Side-chain recognition between a minibinder and a bacterial LuxR family regulator

The target was a bacterial transcriptional regulator of the LuxR family, of which the sequence used here may represent a single domain. Its binding site was a largely hydrophobic surface formed by strands and neighbouring helices, bordered by loops bearing charged residues. All structures and outcomes described here were computed, and none was measured in an assay.

Target sequence: MKLKRRKAQQSQRRQFFTIILCPDPVAEVLLRQVLPSEFFSIKEPPSFDADLFIVEEGLLTPTEQKILRALVELGTLKAVAERLHYHPVTVKRYLRSICRKLKVKTALQATALATRLGLI

Starting sequence of the 70-residue binder: MRRFASDEERDRFVAEALELAEVFIRANGAPAYVFYLMPRLLPRLDPDAPDEAQGPYISAEEYLERVRRQ

Co-folded model of the target and the binder:
């Protein structure tokens, strides 16, 4: 059997780089189980390069969307807090949750990715 | 970064990804989800990638409409 050639052929053609943005860990486990690894390569941070994003409906709450849009407009956490009448600690906590849901490390990355995916 | 010899090759690759994902997700009763794809399978959020290569993602529905019009 020519196993080495078959592996090389499969590696060249078939895996779709996939990112799952799903805050429910049970749902994410199900999605990983139903997507065969021979076709789908599930990517995690630090990778943001994907052929496919599978995104949970309603991933960002209306408040989270409002905070991100304000951050895009105003540029600083302090200005967002003042505009929306939150304490800065509260805005920081929301931004941490947003970053976790989007699987990014920084608020800047969160604004960039959310904009590109049409979440805000 | 994935590289394709043509737009047609890229579109076949993306269409296959969508078809397989939808088939497996629906067959196993997973919750409804919104799918997003980059139209040109452009480079990652990578400082070495060209800026135009990081264009907006489109929904699976929008992508399939585009492919059908071809």
């Amino acid at each position: 059997m020519k196993l080495k050639r078959r592996k090389a052929q499969q590696s060249q053609r078939r895996q779709f780089f996939t990112i799952i943005l799903c805050p429910d860990p049970v749902a994410e486990v199900l999605l990983r189980q139903v997507l065969p690894s021979e076709f789908f390569s599930i990517k995690e941070p630090p990778s943001f390069d994907a052929d496919l994003f599978i995104v949970e409906e309603g991933l960002l709450t209306p408040t989270e969307q409002k905070i991100l849009r304000a951050l895009v407009e105003l540029g600083t956490l302090k200005a967002v807090a003042e505009r929306l009448h939150y304490h800065p600690v509260t805005v920081k906590r929301y931004l941490r949750s947003i970053c976790r849901k989007l699987k990014v490390k920084t608020a800047l990355q969160a604004t960039a990715l959310a904009t590109r995916l049409g979440l805000i | 970064m994935r590289r394709f010899a043509s737009d047609e090759e890229r579109d076949r690759f993306v269409a296959e990804a969508l078809e397989l994902a939808e088939v497996f997700i629906r067959a196993n009763g997973a919750p409804a989800y919104v799918f997003y794809l980059m139209p040109r399978l452009l480079p990652r959020l990578d400082p070495d990638a060209p800026d135009e290569a990081q264009g907006p993602y489109i929904s699976a529905e929008e992508y399939l409409e585009r492919v059908r019009r071809q």

In the starting model, the binder's first helix lay across target Phe16, Leu31, Val34, Leu35, Pro36, Phe39 and Phe40. Its strand paired with a target strand, with backbone hydrogen bonds from binder Val34 and Tyr36 to target Val55 and Phe53, respectively. A later loop reached target Arg116 and Leu117. This sequence served as the first working design, and each candidate was made from, and compared with, the working design of the moment.

1. With Y33F/F35R, predicted affinity fell sharply. Both positions lay in the binder's strand, where Tyr33 had touched target Cys22, Leu31, Ile54, Val55 and Glu56, and Phe35 had rested on Leu52 and Ile54. The candidate could not be placed reliably on the target. A charged arginine against aliphatic side chains seemed the likelier cause, although the loss of the tyrosine hydroxyl was not tested alone.

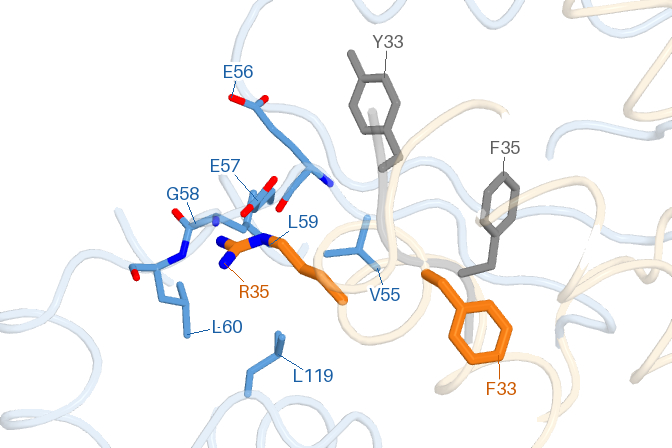
Y33F/F35R overlaid on the earlier pose near target Val55, Glu56, Glu57 and Leu119, with old side chains in gray, new ones in orange and target residues in blue. Throughout, dashed lines are the polar contacts of just the one model drawn; some don't hold up in repeat predictions, and the text doesn't count them.

2. R2V/Y33N lowered predicted affinity greatly. Binder Arg2, in the N-terminal loop, had formed a salt bridge with target Asp51 and a hydrogen bond to the Gln15 backbone, neither of which a valine side chain can make. Asparagine at strand position 33 replaced a broad ring with a small polar group beside target Leu31 and Ile54. No dependable binding geometry emerged, and either loss could have contributed.

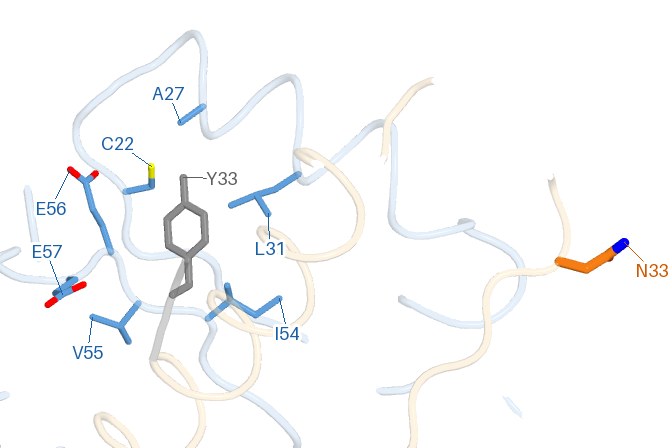
Y33N overlaid on the earlier pose, with target Cys22, Leu31, Ile54, Val55 and Glu56.

3. Predicted affinity fell with L37H/L45Q. Binder Leu37, in the strand, had only grazed target Asp51 and Leu52, while Leu45, in the second helix, had no lasting contact with the target. The candidate's placement was uncertain, and the earlier contacts did little to explain the result. These leucines may have supported the binder's own fold.

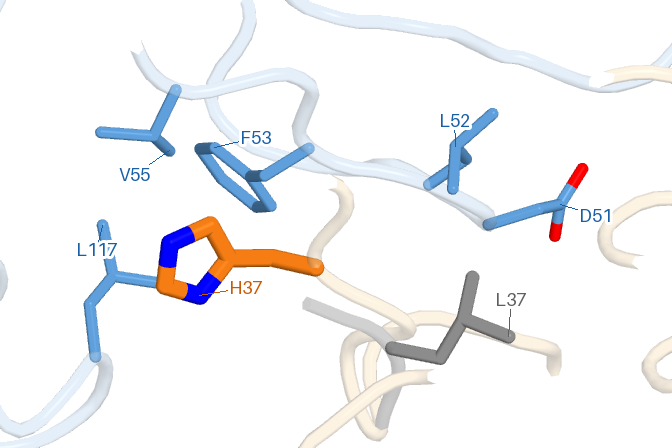
L37H overlaid on the earlier pose, near target Asp51, Leu52 and Phe53.

4. The single mutation F13L reduced predicted affinity. In the binder's first helix, Phe13 had lain against target Gln15 and Phe16; with leucine, the model settled on no reliable arrangement. Leucine is also hydrophobic, so the size or flat face of the ring probably mattered.

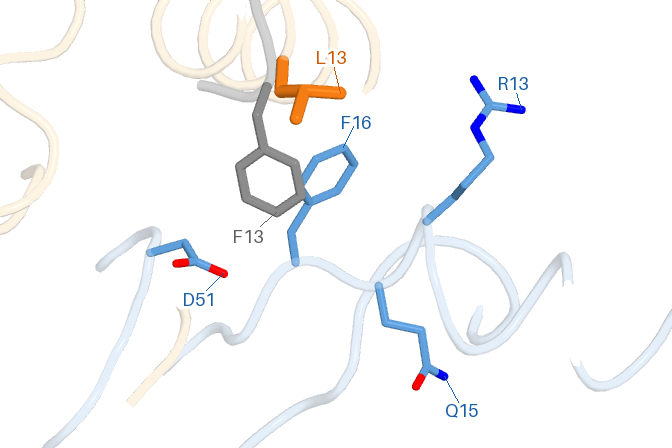
F13L overlaid on the earlier pose, beside target Arg13, Gln15, Phe16 and Asp51.

5. For F13V, predicted affinity fell, and the position of the binder was again unresolved. Valine has less reach toward target Gln15 and Phe16, and its branching near the backbone suits a helix poorly. Together, the two aliphatic replacements suggested a preference for an aromatic partner beside target Phe16.

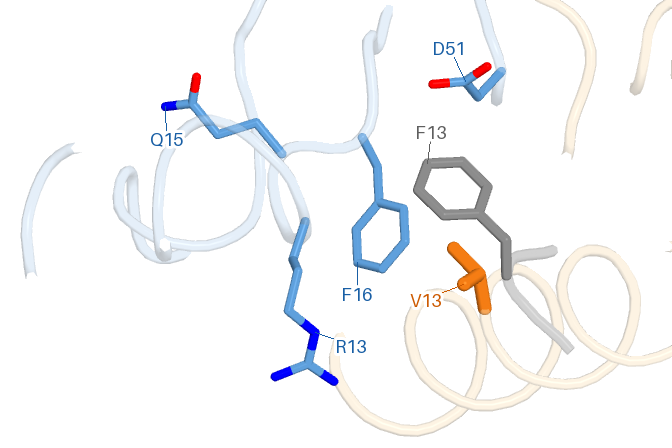
F13V overlaid on the earlier pose, beside target Arg13, Gln15, Phe16 and Asp51.

6. With A30L/A53P, predicted affinity rose sharply. Binder Ala30, in the loop before the strand, had scarcely reached target Leu31, whereas leucine lay against both target Leu30 and Leu31. Loop position 53 made no persistent contact as either residue, though proline may have stiffened the chain. Elsewhere, binder Glu16 met target Phe39 and binder Tyr36 reached Leu119, while binder Arg2 lost its salt bridge and hydrogen bond. The added hydrophobic cover was a plausible explanation, but this pair alone could not establish it. The candidate became the working design.

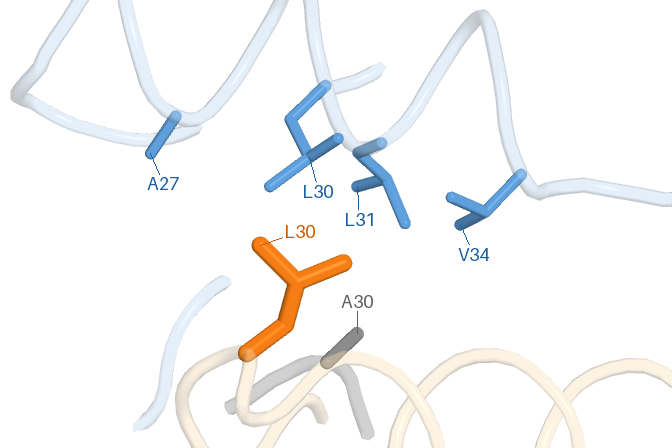
A30L with target Ala27, Leu30, Leu31 and Val34.

7. I25L/Q54F brought a large fall in predicted affinity. Position 25, in the binder's first helix, touched target Leu31 as either isoleucine or leucine. In the later loop, Phe54 leaned on target Arg116, which Gln54 had only brushed. Binder Tyr33 also gained contact with target Cys22 and a hydrogen bond to Glu56. These contacts did not account for the decline, and the candidate was set aside.

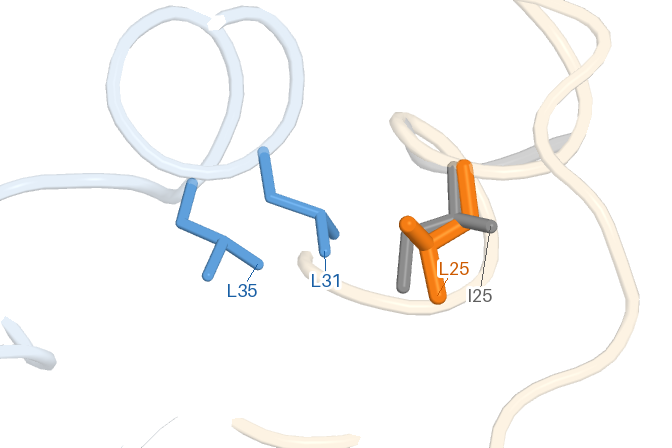
I25L with target Leu31 and Leu35.

8. Predicted affinity fell steeply with A21V. Binder Ala21, in the first helix, had faced target Phe40; valine kept that contact and also reached Leu35. The extra methyl groups probably crowded a close fit between helix and target, and valine's lower helix propensity may have added to the cost. Touching more of the target did not, in this case, mean fitting it better.

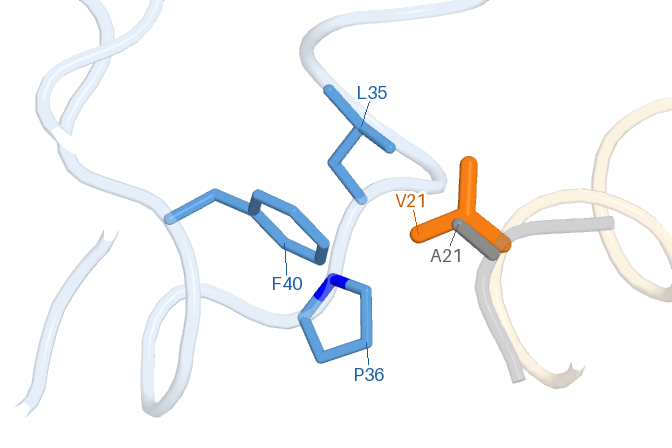
A21V with target Leu35, Pro36 and Phe40.

9. F4Y/Y36W caused a large drop in predicted affinity. Binder Phe4, in the N-terminal loop, had rested on target Arg14. Strand residue Tyr36 had made a backbone hydrogen bond with target Phe53 while its ring met Val55, Leu117 and Leu119. The candidate had no trustworthy docked structure. The bulkier tryptophan may have disturbed the strand pairing, but its effect could not be separated from that of the new hydroxyl at position 4.

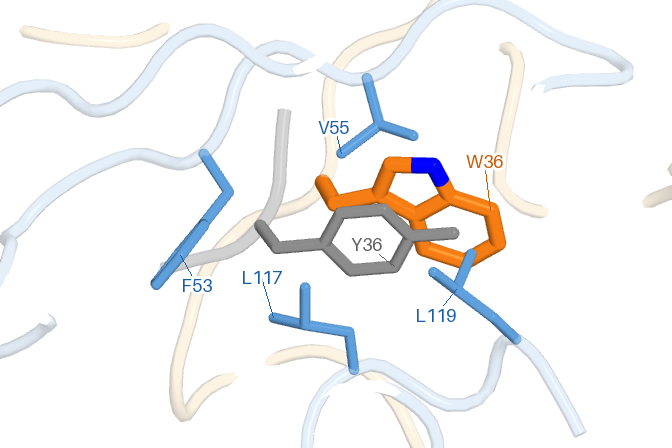
Y36W overlaid on the earlier pose, with target Phe53, Val55, Leu117 and Leu119.

10. With M38S/Q54F, predicted affinity rose. In the loop after the binder's strand, Ser38 kept the contact and backbone hydrogen bond that methionine had made with target Asp51. Phe54 formed a hydrogen bond to target Arg116 through its backbone, while binder Tyr36 lost touch with Leu119. A small polar residue may have suited the acidic neighbourhood of Asp51, though neither mutation could be credited alone. Since Q54F was tolerated here, I25L became the likelier source of the decline in candidate 7. Both mutations entered the working design.

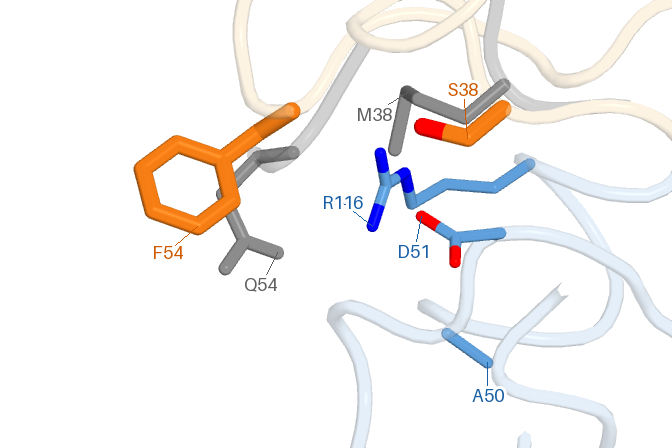
M38S/Q54F with target Ala50, Asp51 and Arg116.

11. L41F raised predicted affinity. Binder Leu41, in the second helix, had touched both target Phe16 and Asp51, whereas phenylalanine engaged Phe16 alone. Binder Met1 also lost its contacts with target Gln15 and Phe16. An aromatic ring probably matched Phe16 better, and less nonpolar surface against the Asp51 carboxylate may have helped. The mutation was carried into the working design.

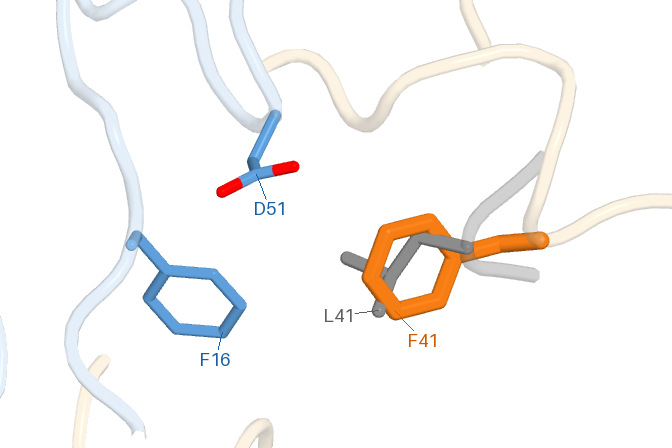
L41F with target Phe16 and Asp51.

12. Predicted affinity fell far with P31K/Y57L. Binder Pro31, in the loop before the strand, had touched target Glu56, and lysine added a salt bridge to it. In the later loop, Leu57 preserved tyrosine's contacts with target Phe53, Arg116 and Leu117 and its backbone bond to Arg116, but lost the hydrogen bond to the Ala50 backbone. Binder Tyr33 gained contact with target Cys22. Losing the tyrosine hydroxyl, the proline's rigidity or both may have outweighed the new ion pair.

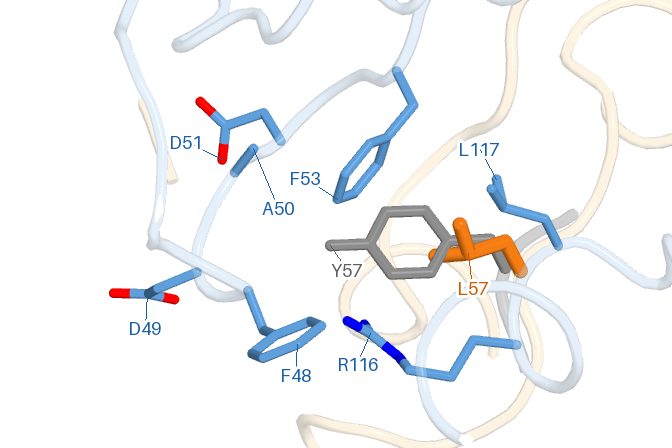
Y57L with target Ala50, Phe53, Arg116 and Leu117.

13. For A21V/P31N, the fall in predicted affinity was large. Binder Val21 again reached target Leu35 as well as Phe40, Asn31 added a hydrogen bond to target Glu56, and binder Phe54 came to rest against Arg116. Because A21V alone had been costly in candidate 8, it could have explained this result too. The effect of asparagine remained unknown, beyond its failure to compensate.

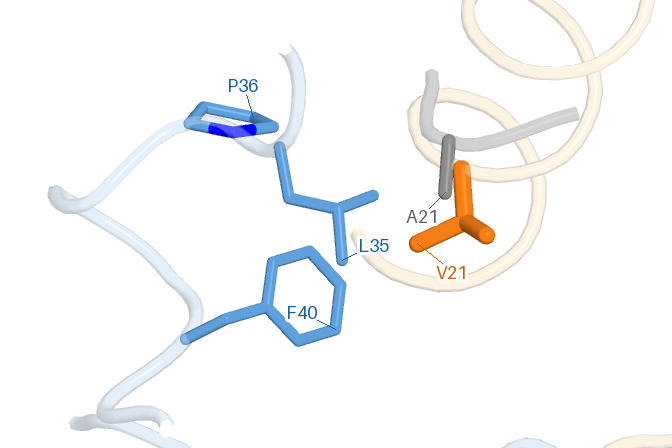
A21V with target Leu35, Pro36 and Phe40.

14. S38N lowered predicted affinity. The asparagine kept this binder loop's interactions with target Asp51 and added hydrogen bonds to Asp49 and the Ala50 backbone. Binder Leu37 and Phe41 gained contacts with target Leu52 and Asp51, respectively, but binder Arg40 lost its hydrogen bond to the Asp49 backbone. The larger amide may have displaced the arginine from a more useful position, which serine had left free.

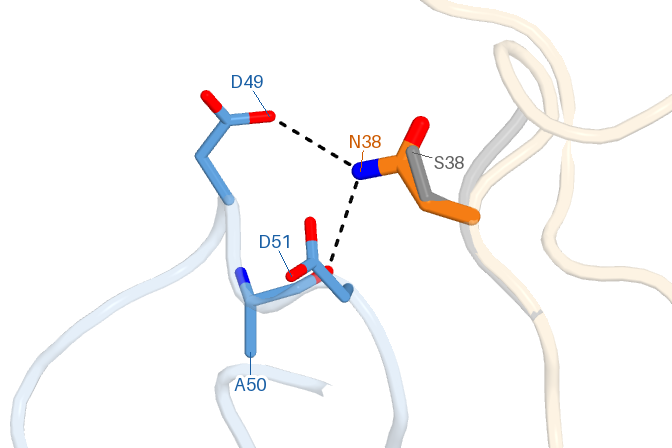
S38N with target Asp49, Ala50 and Asp51.

15. With L30A, which restored the starting residue, predicted affinity fell sharply. The binder's loop no longer held target Leu30 and Leu31, and binder Arg40 lost its hydrogen bond to the target Asp49 backbone. This reversal isolated position 30 and supported the inference that leucine, by covering the target's hydrophobic helix surface, had supplied much of the gain in candidate 6.

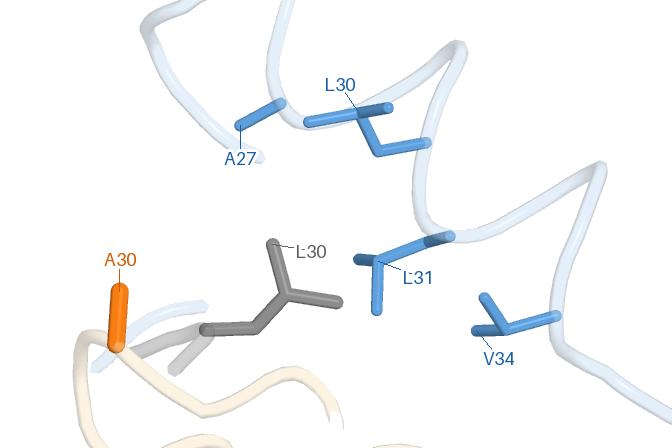
L30A with target Ala27, Leu30, Leu31 and Val34.

16. R40E produced a steep fall in predicted affinity. Binder Arg40, in the second helix, had formed a salt bridge with target Asp51 and a hydrogen bond to the Asp49 backbone. Glutamate made no sustained contact, and the binder adopted a different pose. Repulsion from the target's acidic loop, together with the lost bonds, was the probable cause.

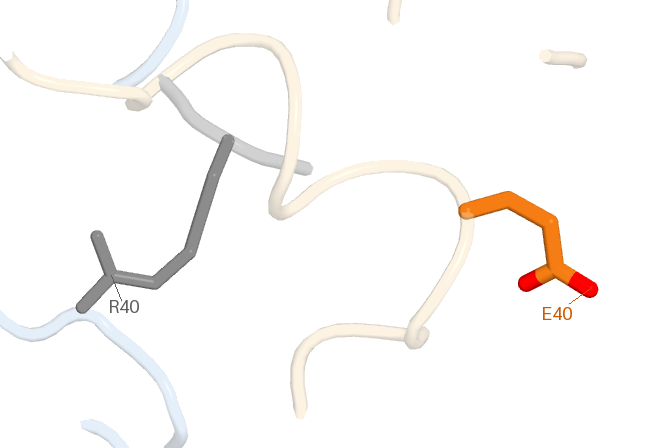
R40E, with the old binder overlaid on the new pose and no target residue near enough to be drawn.

17. Predicted affinity fell greatly with F13E/Y57E. In the first helix, binder Phe13 had touched target Arg14, Phe16 and Phe39; glutamate formed a salt bridge with Arg14 and still met Phe16, but lost Phe39. Binder Glu57 retained none of tyrosine's interactions with target Ala50, Phe53, Arg116 and Leu117, and the binder sat differently on the target. A new ion pair apparently could not replace aromatic rings on largely nonpolar surfaces, although the share of each mutation was unresolved.

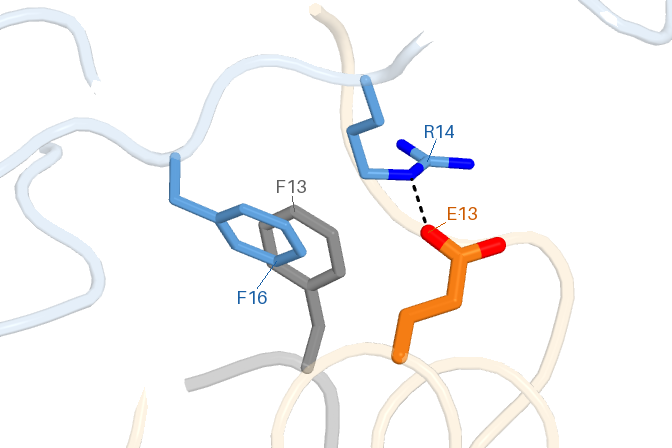
F13E, with the old binder overlaid on the new pose, beside target Arg14 and Phe16.

The best design overall was candidate 11, which carried A30L/M38S/L41F/A53P/Q54F. Its predicted affinity was far above that of the starting binder, and its interface was modelled with confidence.

Final sequence: MRRFASDEERDRFVAEALELAEVFIRANGLPAYVFYLSPRFLPRLDPDAPDEPFGPYISAEEYLERVRRQ

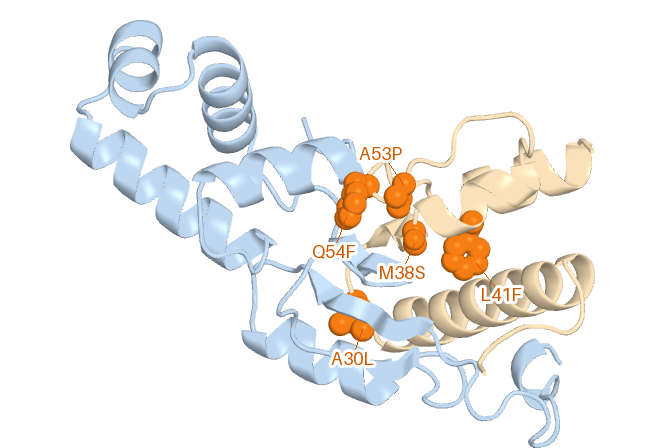
The final complex, with the target in pale blue, the binder in pale orange and the side chains that differ from the start as orange spheres.

The predictions favored a binder that paired its strand with target Phe53 and Val55 and surrounded that pairing with well-fitted hydrophobic side chains. The clearest preferences were for phenylalanine at binder positions 13 and 41 against target Phe16, a small alanine at 21 against Phe40, and leucine at 30 over target Leu30 and Leu31. At the acidic loop holding target Asp49 and Asp51, they favored a positive arginine at binder position 40 and serine over asparagine at 38.

On the weaker evidence of paired mutations, they also favored keeping binder Ile25 against target Leu31, the strand's aromatic Tyr33, Phe35 and Tyr36 along target Leu52 to Val55, and Tyr57 between the target Ala50 backbone and Phe53, Arg116 and Leu117. The changes they disfavored were added bulk at position 21, smaller side chains at 13 and 30, negative charge facing the acidic loop, and charged groups in place of the interface rings. Extra hydrogen bonds or salt bridges did not raise predicted affinity when they came at the expense of that fit.